Student: An arginine stands out on one helix of this site, surrounded by antibody loops. The target is a GYD family protein: MPTYAAIATIETGQFQNAQELAAIWGDVRADLEAQDCDLQDAYVLLGERDVLLVFDAPDREAALQASIAAERYGIDMQTMEAMDVEKLGDVVQDL

The starting antibody Fv is: VH: EVQLVESGGGLVQPGGSLRLSCAASGFKFKAYAMSWVRQAPGKGLEWVSVIWASEPINYADSVKGRFTISRHNSKNTLYLQMNSLRAEDTAVYYCARDFLGMAVWGQGTTVTVSS VL: DIVMTQSPSFLSASVGDRVTITCRASQGINEVDLAWYQQKPGKAPKLLIYAASSLQSGVPSRFSGSGSGTEFTLTISSLQPEDFATYYCQQSKVKSPYTFGQGTKLEIK

What holds that arginine?

Tutor: R72 forms a salt bridge with L:D33, hydrogen-bonds to L:S92 and L:Y98, and touches H:W52, L:V32 and L:V94. H: and L: mark the antibody's heavy and light chains, numbered sequentially; target residues have no prefix. Every structure and binding change here is computed, not measured.

Student: H:F99 in CDR-H3 rests on D31, Q35, Q65 and A69, L:V94 touches R72, and H:A33 has no steady contact. Is H:A33W+H:F99Y+L:V94P a stronger binder, a weaker one, or no different?

Tutor: Much weaker, by prediction. The mutant has no reliable pose. Added bulk may crowd the interface, but the three mutations can't be separated.

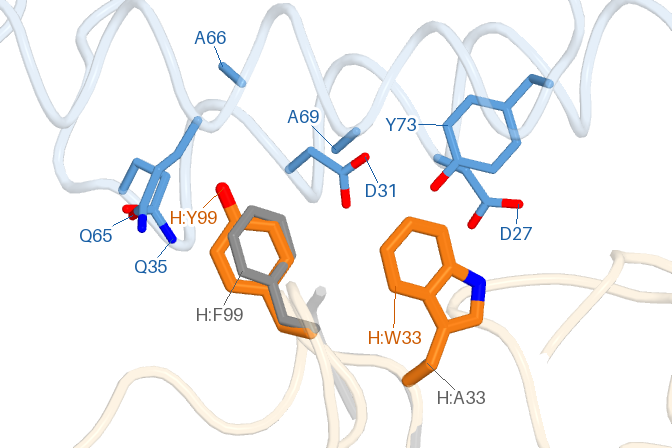
H:F99Y and H:A33W overlaid on the earlier pose near D31, Q35 and A69, with old side chains gray, new ones orange and target residues blue. Each close-up shows one of several predicted models, with close polar atoms joined by dashes; the text counts only contacts that most of the models share.

Student: In CDR-H1, H:K28 pairs with D36 and hydrogen-bonds to E33's backbone, while H:Y32 bonds to A34's. Would H:K28N+H:Y32V leave binding unaffected?

Tutor: No, predicted binding drops sharply, with no dependable pose. Asparagine lacks the charge and valine the hydroxyl, so both anchors plausibly suffer.

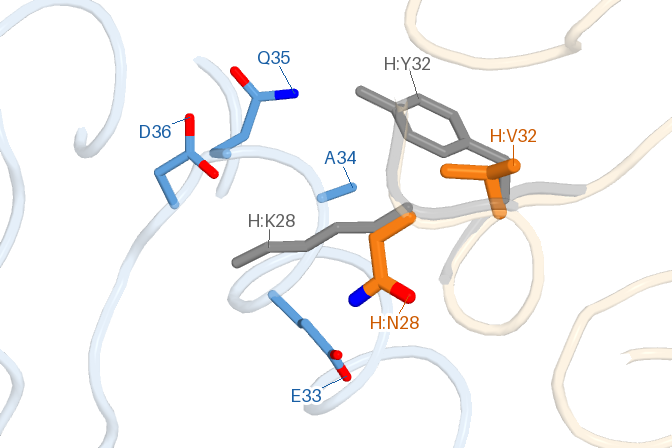
H:K28N+H:Y32V overlaid on the earlier pose near E33, A34 and D36.

Student: H:A53 in CDR-H2 grazes D27 and A30. How does H:A53W affect the bound state?

Tutor: It is greatly destabilised in the model, and its placement is uncertain. There is probably no room for tryptophan against this helix.

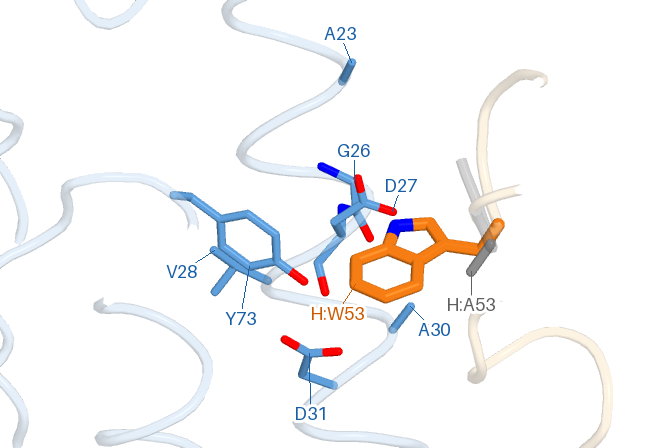
H:A53W overlaid on the earlier pose near D27 and A30.

Student: H:L100 lies against Q65, I68 and A69. After H:L100M, does the antibody bind more or less avidly?

Tutor: Far less, the prediction suggests, and no clear pose emerges. Methionine is also hydrophobic, so leucine's branched shape may be what suits this patch.

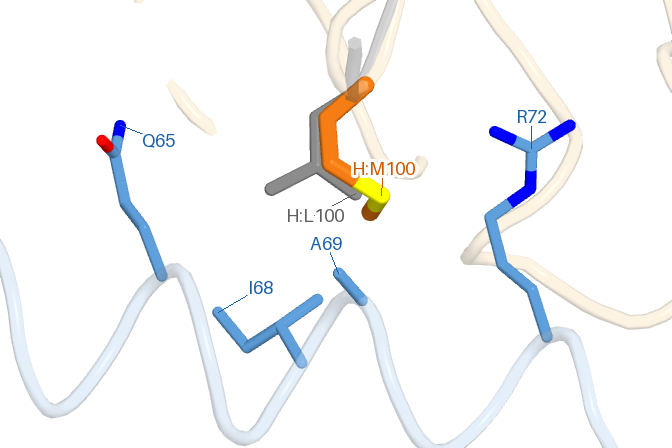
H:L100M overlaid on the earlier pose near Q65, I68 and A69.

Student: H:K28 holds E33 and D36, L:N30 brushes E71, and L:V94 meets R72. Is H:K28M+L:N30H+L:V94D beneficial?

Tutor: No, it is predicted to be very detrimental, leaving no trustworthy pose. Methionine cannot make the salt bridge, though either light-chain mutation could share the blame.

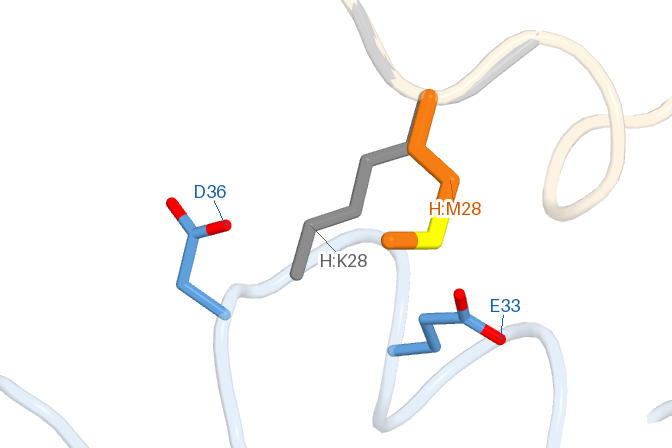
H:K28M overlaid on the earlier pose near E33 and D36.

Student: H:A31 sits on E33 and A34, H:D98 skims R72, and L:D33 pairs with it. What does H:A31V+H:D98Y+L:D33E do to binding?

Tutor: It weakens predicted binding severely. Without a credible pose, I can only guess that three larger side chains fit poorly. The starting design remains the template.

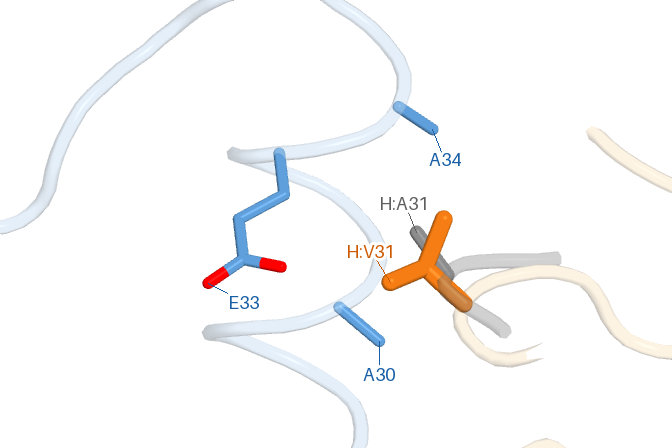
H:A31V beside A30, E33 and A34.

Student: H:W52 spans D27, R72 and Y73; L:S54 in CDR-L2 has no steady contact. Stronger, weaker or unchanged for H:W52F+L:S54L?

Tutor: Stronger, as modelled, and this becomes the template. H:F52 keeps only D27, while L:L54 just reaches I68. The smaller ring may relieve crowding, but the contacts don't explain the gain, and neither mutation is isolated.

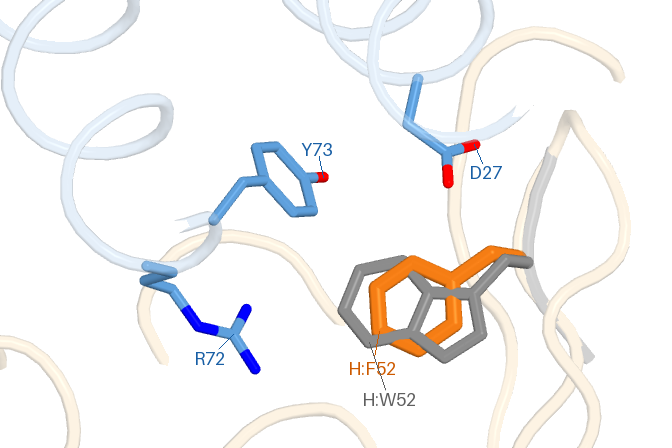
H:W52F beside D27, R72 and Y73.

Student: H:D98 only skims R72. Is it true that H:D98Y alone would make no difference?

Tutor: No, computed binding falls, although the tyrosine lies against R72 and hydrogen-bonds to it. Losing a negative charge near the arginine may cost more than those contacts repay.

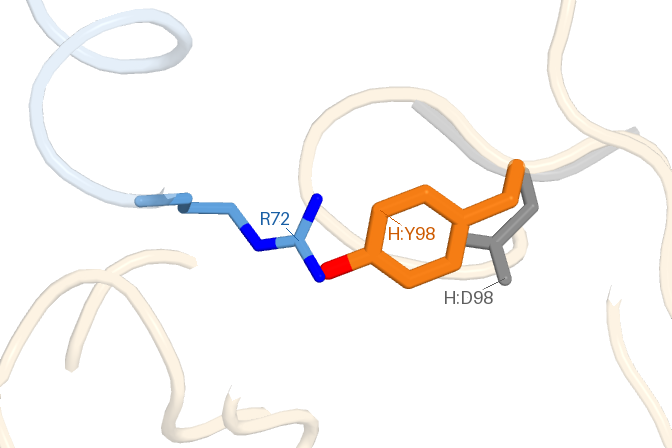
H:D98Y beside R72.

Student: H:S54 touches G26 and bonds to D27 through its backbone, H:P56 grazes D27, and H:L100 covers Q65, I68 and A69. How would you characterise the bound state with H:S54K+H:P56L+H:L100T?

Tutor: Heavily destabilised, by prediction, with no settled pose. Lysine may crowd the helix, and threonine would offer less hydrophobic surface than leucine, but neither is tested alone.

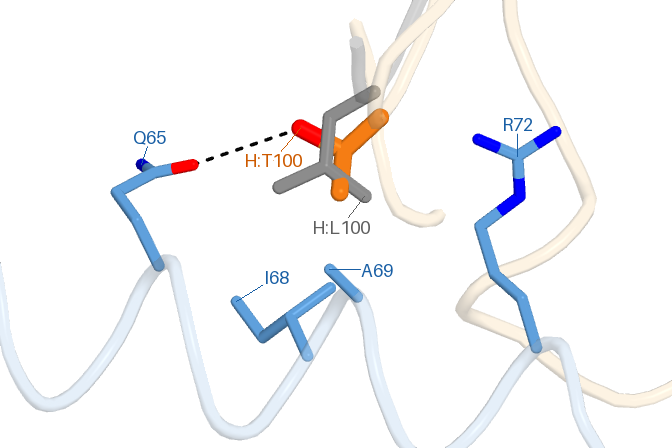
H:L100T beside Q65, I68 and A69.

Student: L:N30 in CDR-L1 hardly reaches E71. Does L:N30K bind more or less avidly?

Tutor: More avidly, it seems from the model, so it is carried forward. The lysine hydrogen-bonds to E71's backbone. Its length and charge probably suit the exposed carbonyls at this helix's end.

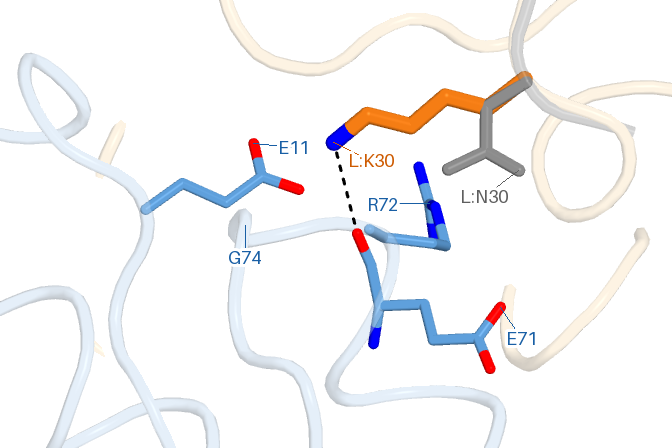
L:N30K beside E11, E71 and R72.

Student: H:K28 grips E33 and D36, H:Y32 bonds to A34, and L:D33 pairs with R72. Can H:K28Q+H:Y32H+L:D33Y be regarded as beneficial?

Tutor: No, the prediction is that it does harm. H:Q28 keeps the E33 hydrogen bond but loses the D36 salt bridge, and H:H32 touches A34 without bonding. L:Y33 trades its salt bridge for packing and a bond to R72's backbone, while H:S54 loses a bond to D27. Together, the lost polar contacts likely outweigh the new ones.

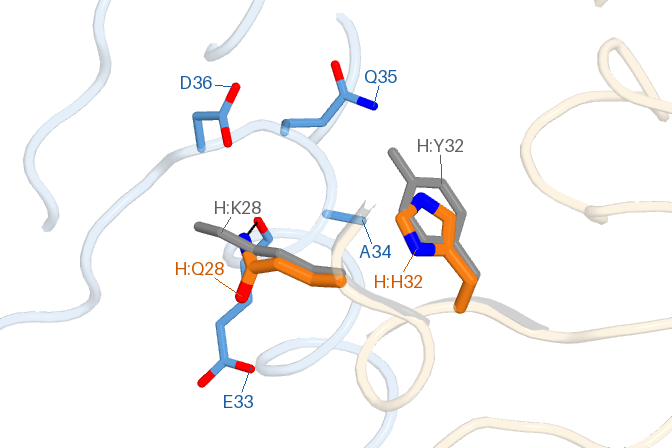
H:K28Q+H:Y32H beside E33, A34 and D36.

Student: H:P56 lightly touches A23 and D27; H:E55 and H:A103 have no steady contacts. What does H:E55G+H:P56V+H:A103D do?

Tutor: It strengthens predicted binding, giving a new template. Of the three, only H:V56 touches the target, grazing A23. H:S54 shifts from G26 to A23 and loses a bond to D27's backbone, while L:K30 gains one to R72's. Perhaps CDR-H2 settles better, or dropping a negative charge near D27 helps; the contacts leave that open.

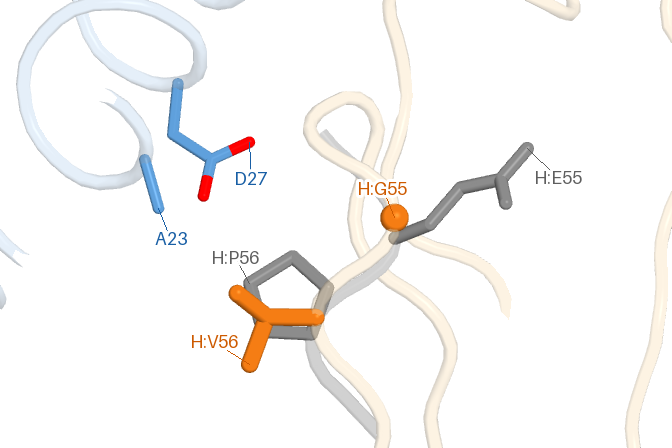
H:E55G+H:P56V near A23 and D27.

Student: H:S54 now touches A23 and hydrogen-bonds to D27, and framework residue L:Y50 bonds to Q65. Where does H:S54T+L:Y50S fall: stronger, weaker or unchanged?

Tutor: Much weaker, as computed. H:T54 lies on G26 and D27, keeping a bond to D27, but L:S50 loses Q65. H:K28 and L:K30 release the backbones of E33 and R72. Salt bridges from L:K30 to E11 and L:D33 to R72, plus an L:S92 bond to R72, apparently cannot compensate.

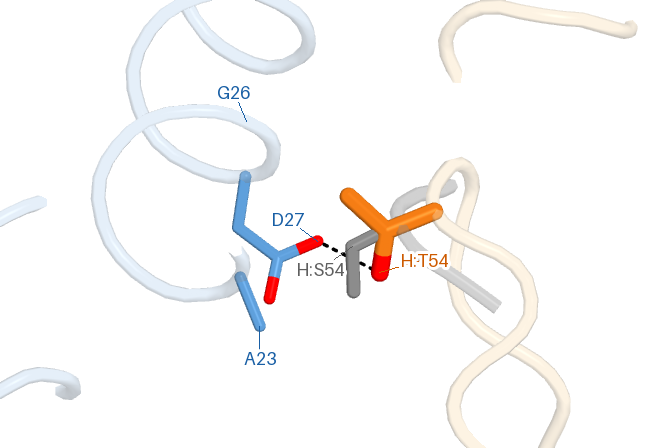
H:S54T beside A23, G26 and D27.

Student: In this template, L:D33 is only in light contact with R72. Would L:D33F leave binding unaffected?

Tutor: Yes, essentially, according to the prediction, so the template stays. The ring packs against R72, while L:K30 swaps R72's backbone for a salt bridge with E11. The aspartate's charge seems dispensable here.

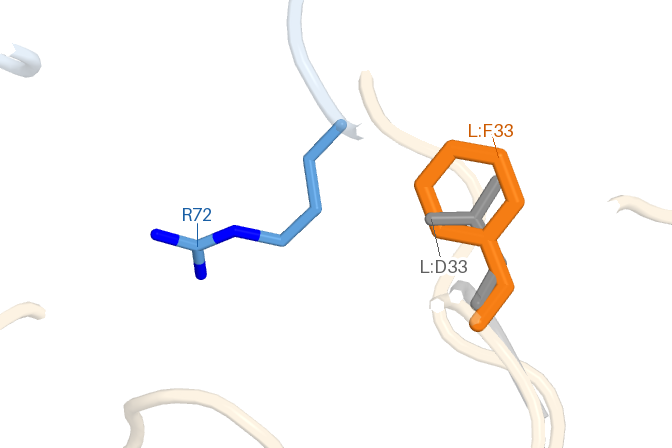
L:D33F beside R72.

Student: H:F52 rests on D27, and L:Y50 bonds to Q65. What is the impact of H:F52P+L:Y50S on the bound state?

Tutor: The modelled complex is destabilised. Proline scarcely reaches D27, and the Q65 bond disappears. H:S54 shifts, losing a bond to D27 and gaining one to A23's backbone, and L:K30 lets go of R72. Both mutants carrying L:Y50S fare poorly, suggesting the tyrosine matters, though it never changes alone.

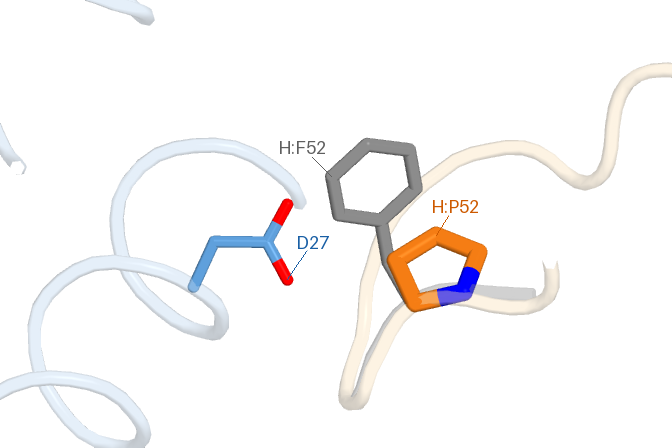
H:F52P beside D27.

Student: Which design is best overall?

Tutor: The one carrying H:W52F+H:E55G+H:P56V+H:A103D+L:N30K+L:S54L, with a confidently modelled interface and far better predicted binding than the start: VH: EVQLVESGGGLVQPGGSLRLSCAASGFKFKAYAMSWVRQAPGKGLEWVSVIFASGVINYADSVKGRFTISRHNSKNTLYLQMNSLRAEDTAVYYCARDFLGMDVWGQGTTVTVSS VL: DIVMTQSPSFLSASVGDRVTITCRASQGIKEVDLAWYQQKPGKAPKLLIYAASLLQSGVPSRFSGSGSGTEFTLTISSLQPEDFATYYCQQSKVKSPYTFGQGTKLEIK

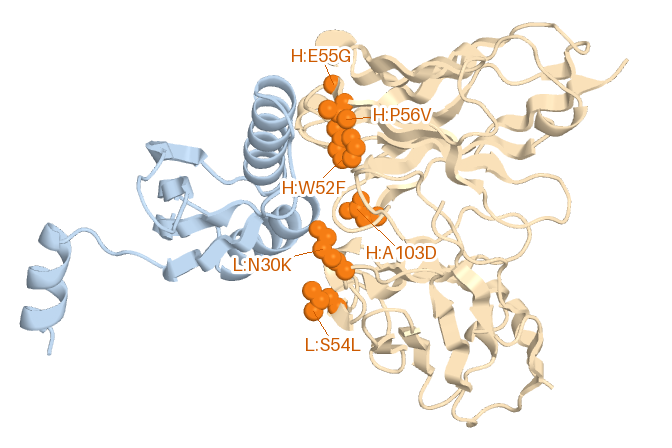
The final complex, with the target pale blue, the antibody pale orange and the mutated side chains as orange spheres.

Student: So what does this target want from a binder?

Tutor: The predictions favor lysines at the edges: H:K28 against D36, H:K30 against E33, and L:K30 at the backbone of E71 and R72. They favor hydrophobic packing in the middle, with H:F99 over Q35 and A69, H:L100 on I68 and A69, and L:V32 and L:V94 around R72. Tyrosines at H:32 and L:50 supply hydrogen bonds to A34 and Q65, and D27 takes H:F52 alongside small residues at H:53 and H:54.

They disfavor tryptophan at H:53, methionine at H:100 and tyrosine at H:98, each tested alone. Combinations that remove H:K28 or L:Y50 also do badly. Extra contact with R72 is not enough in itself: an aromatic ring there is neutral from L:33 and costly from H:98.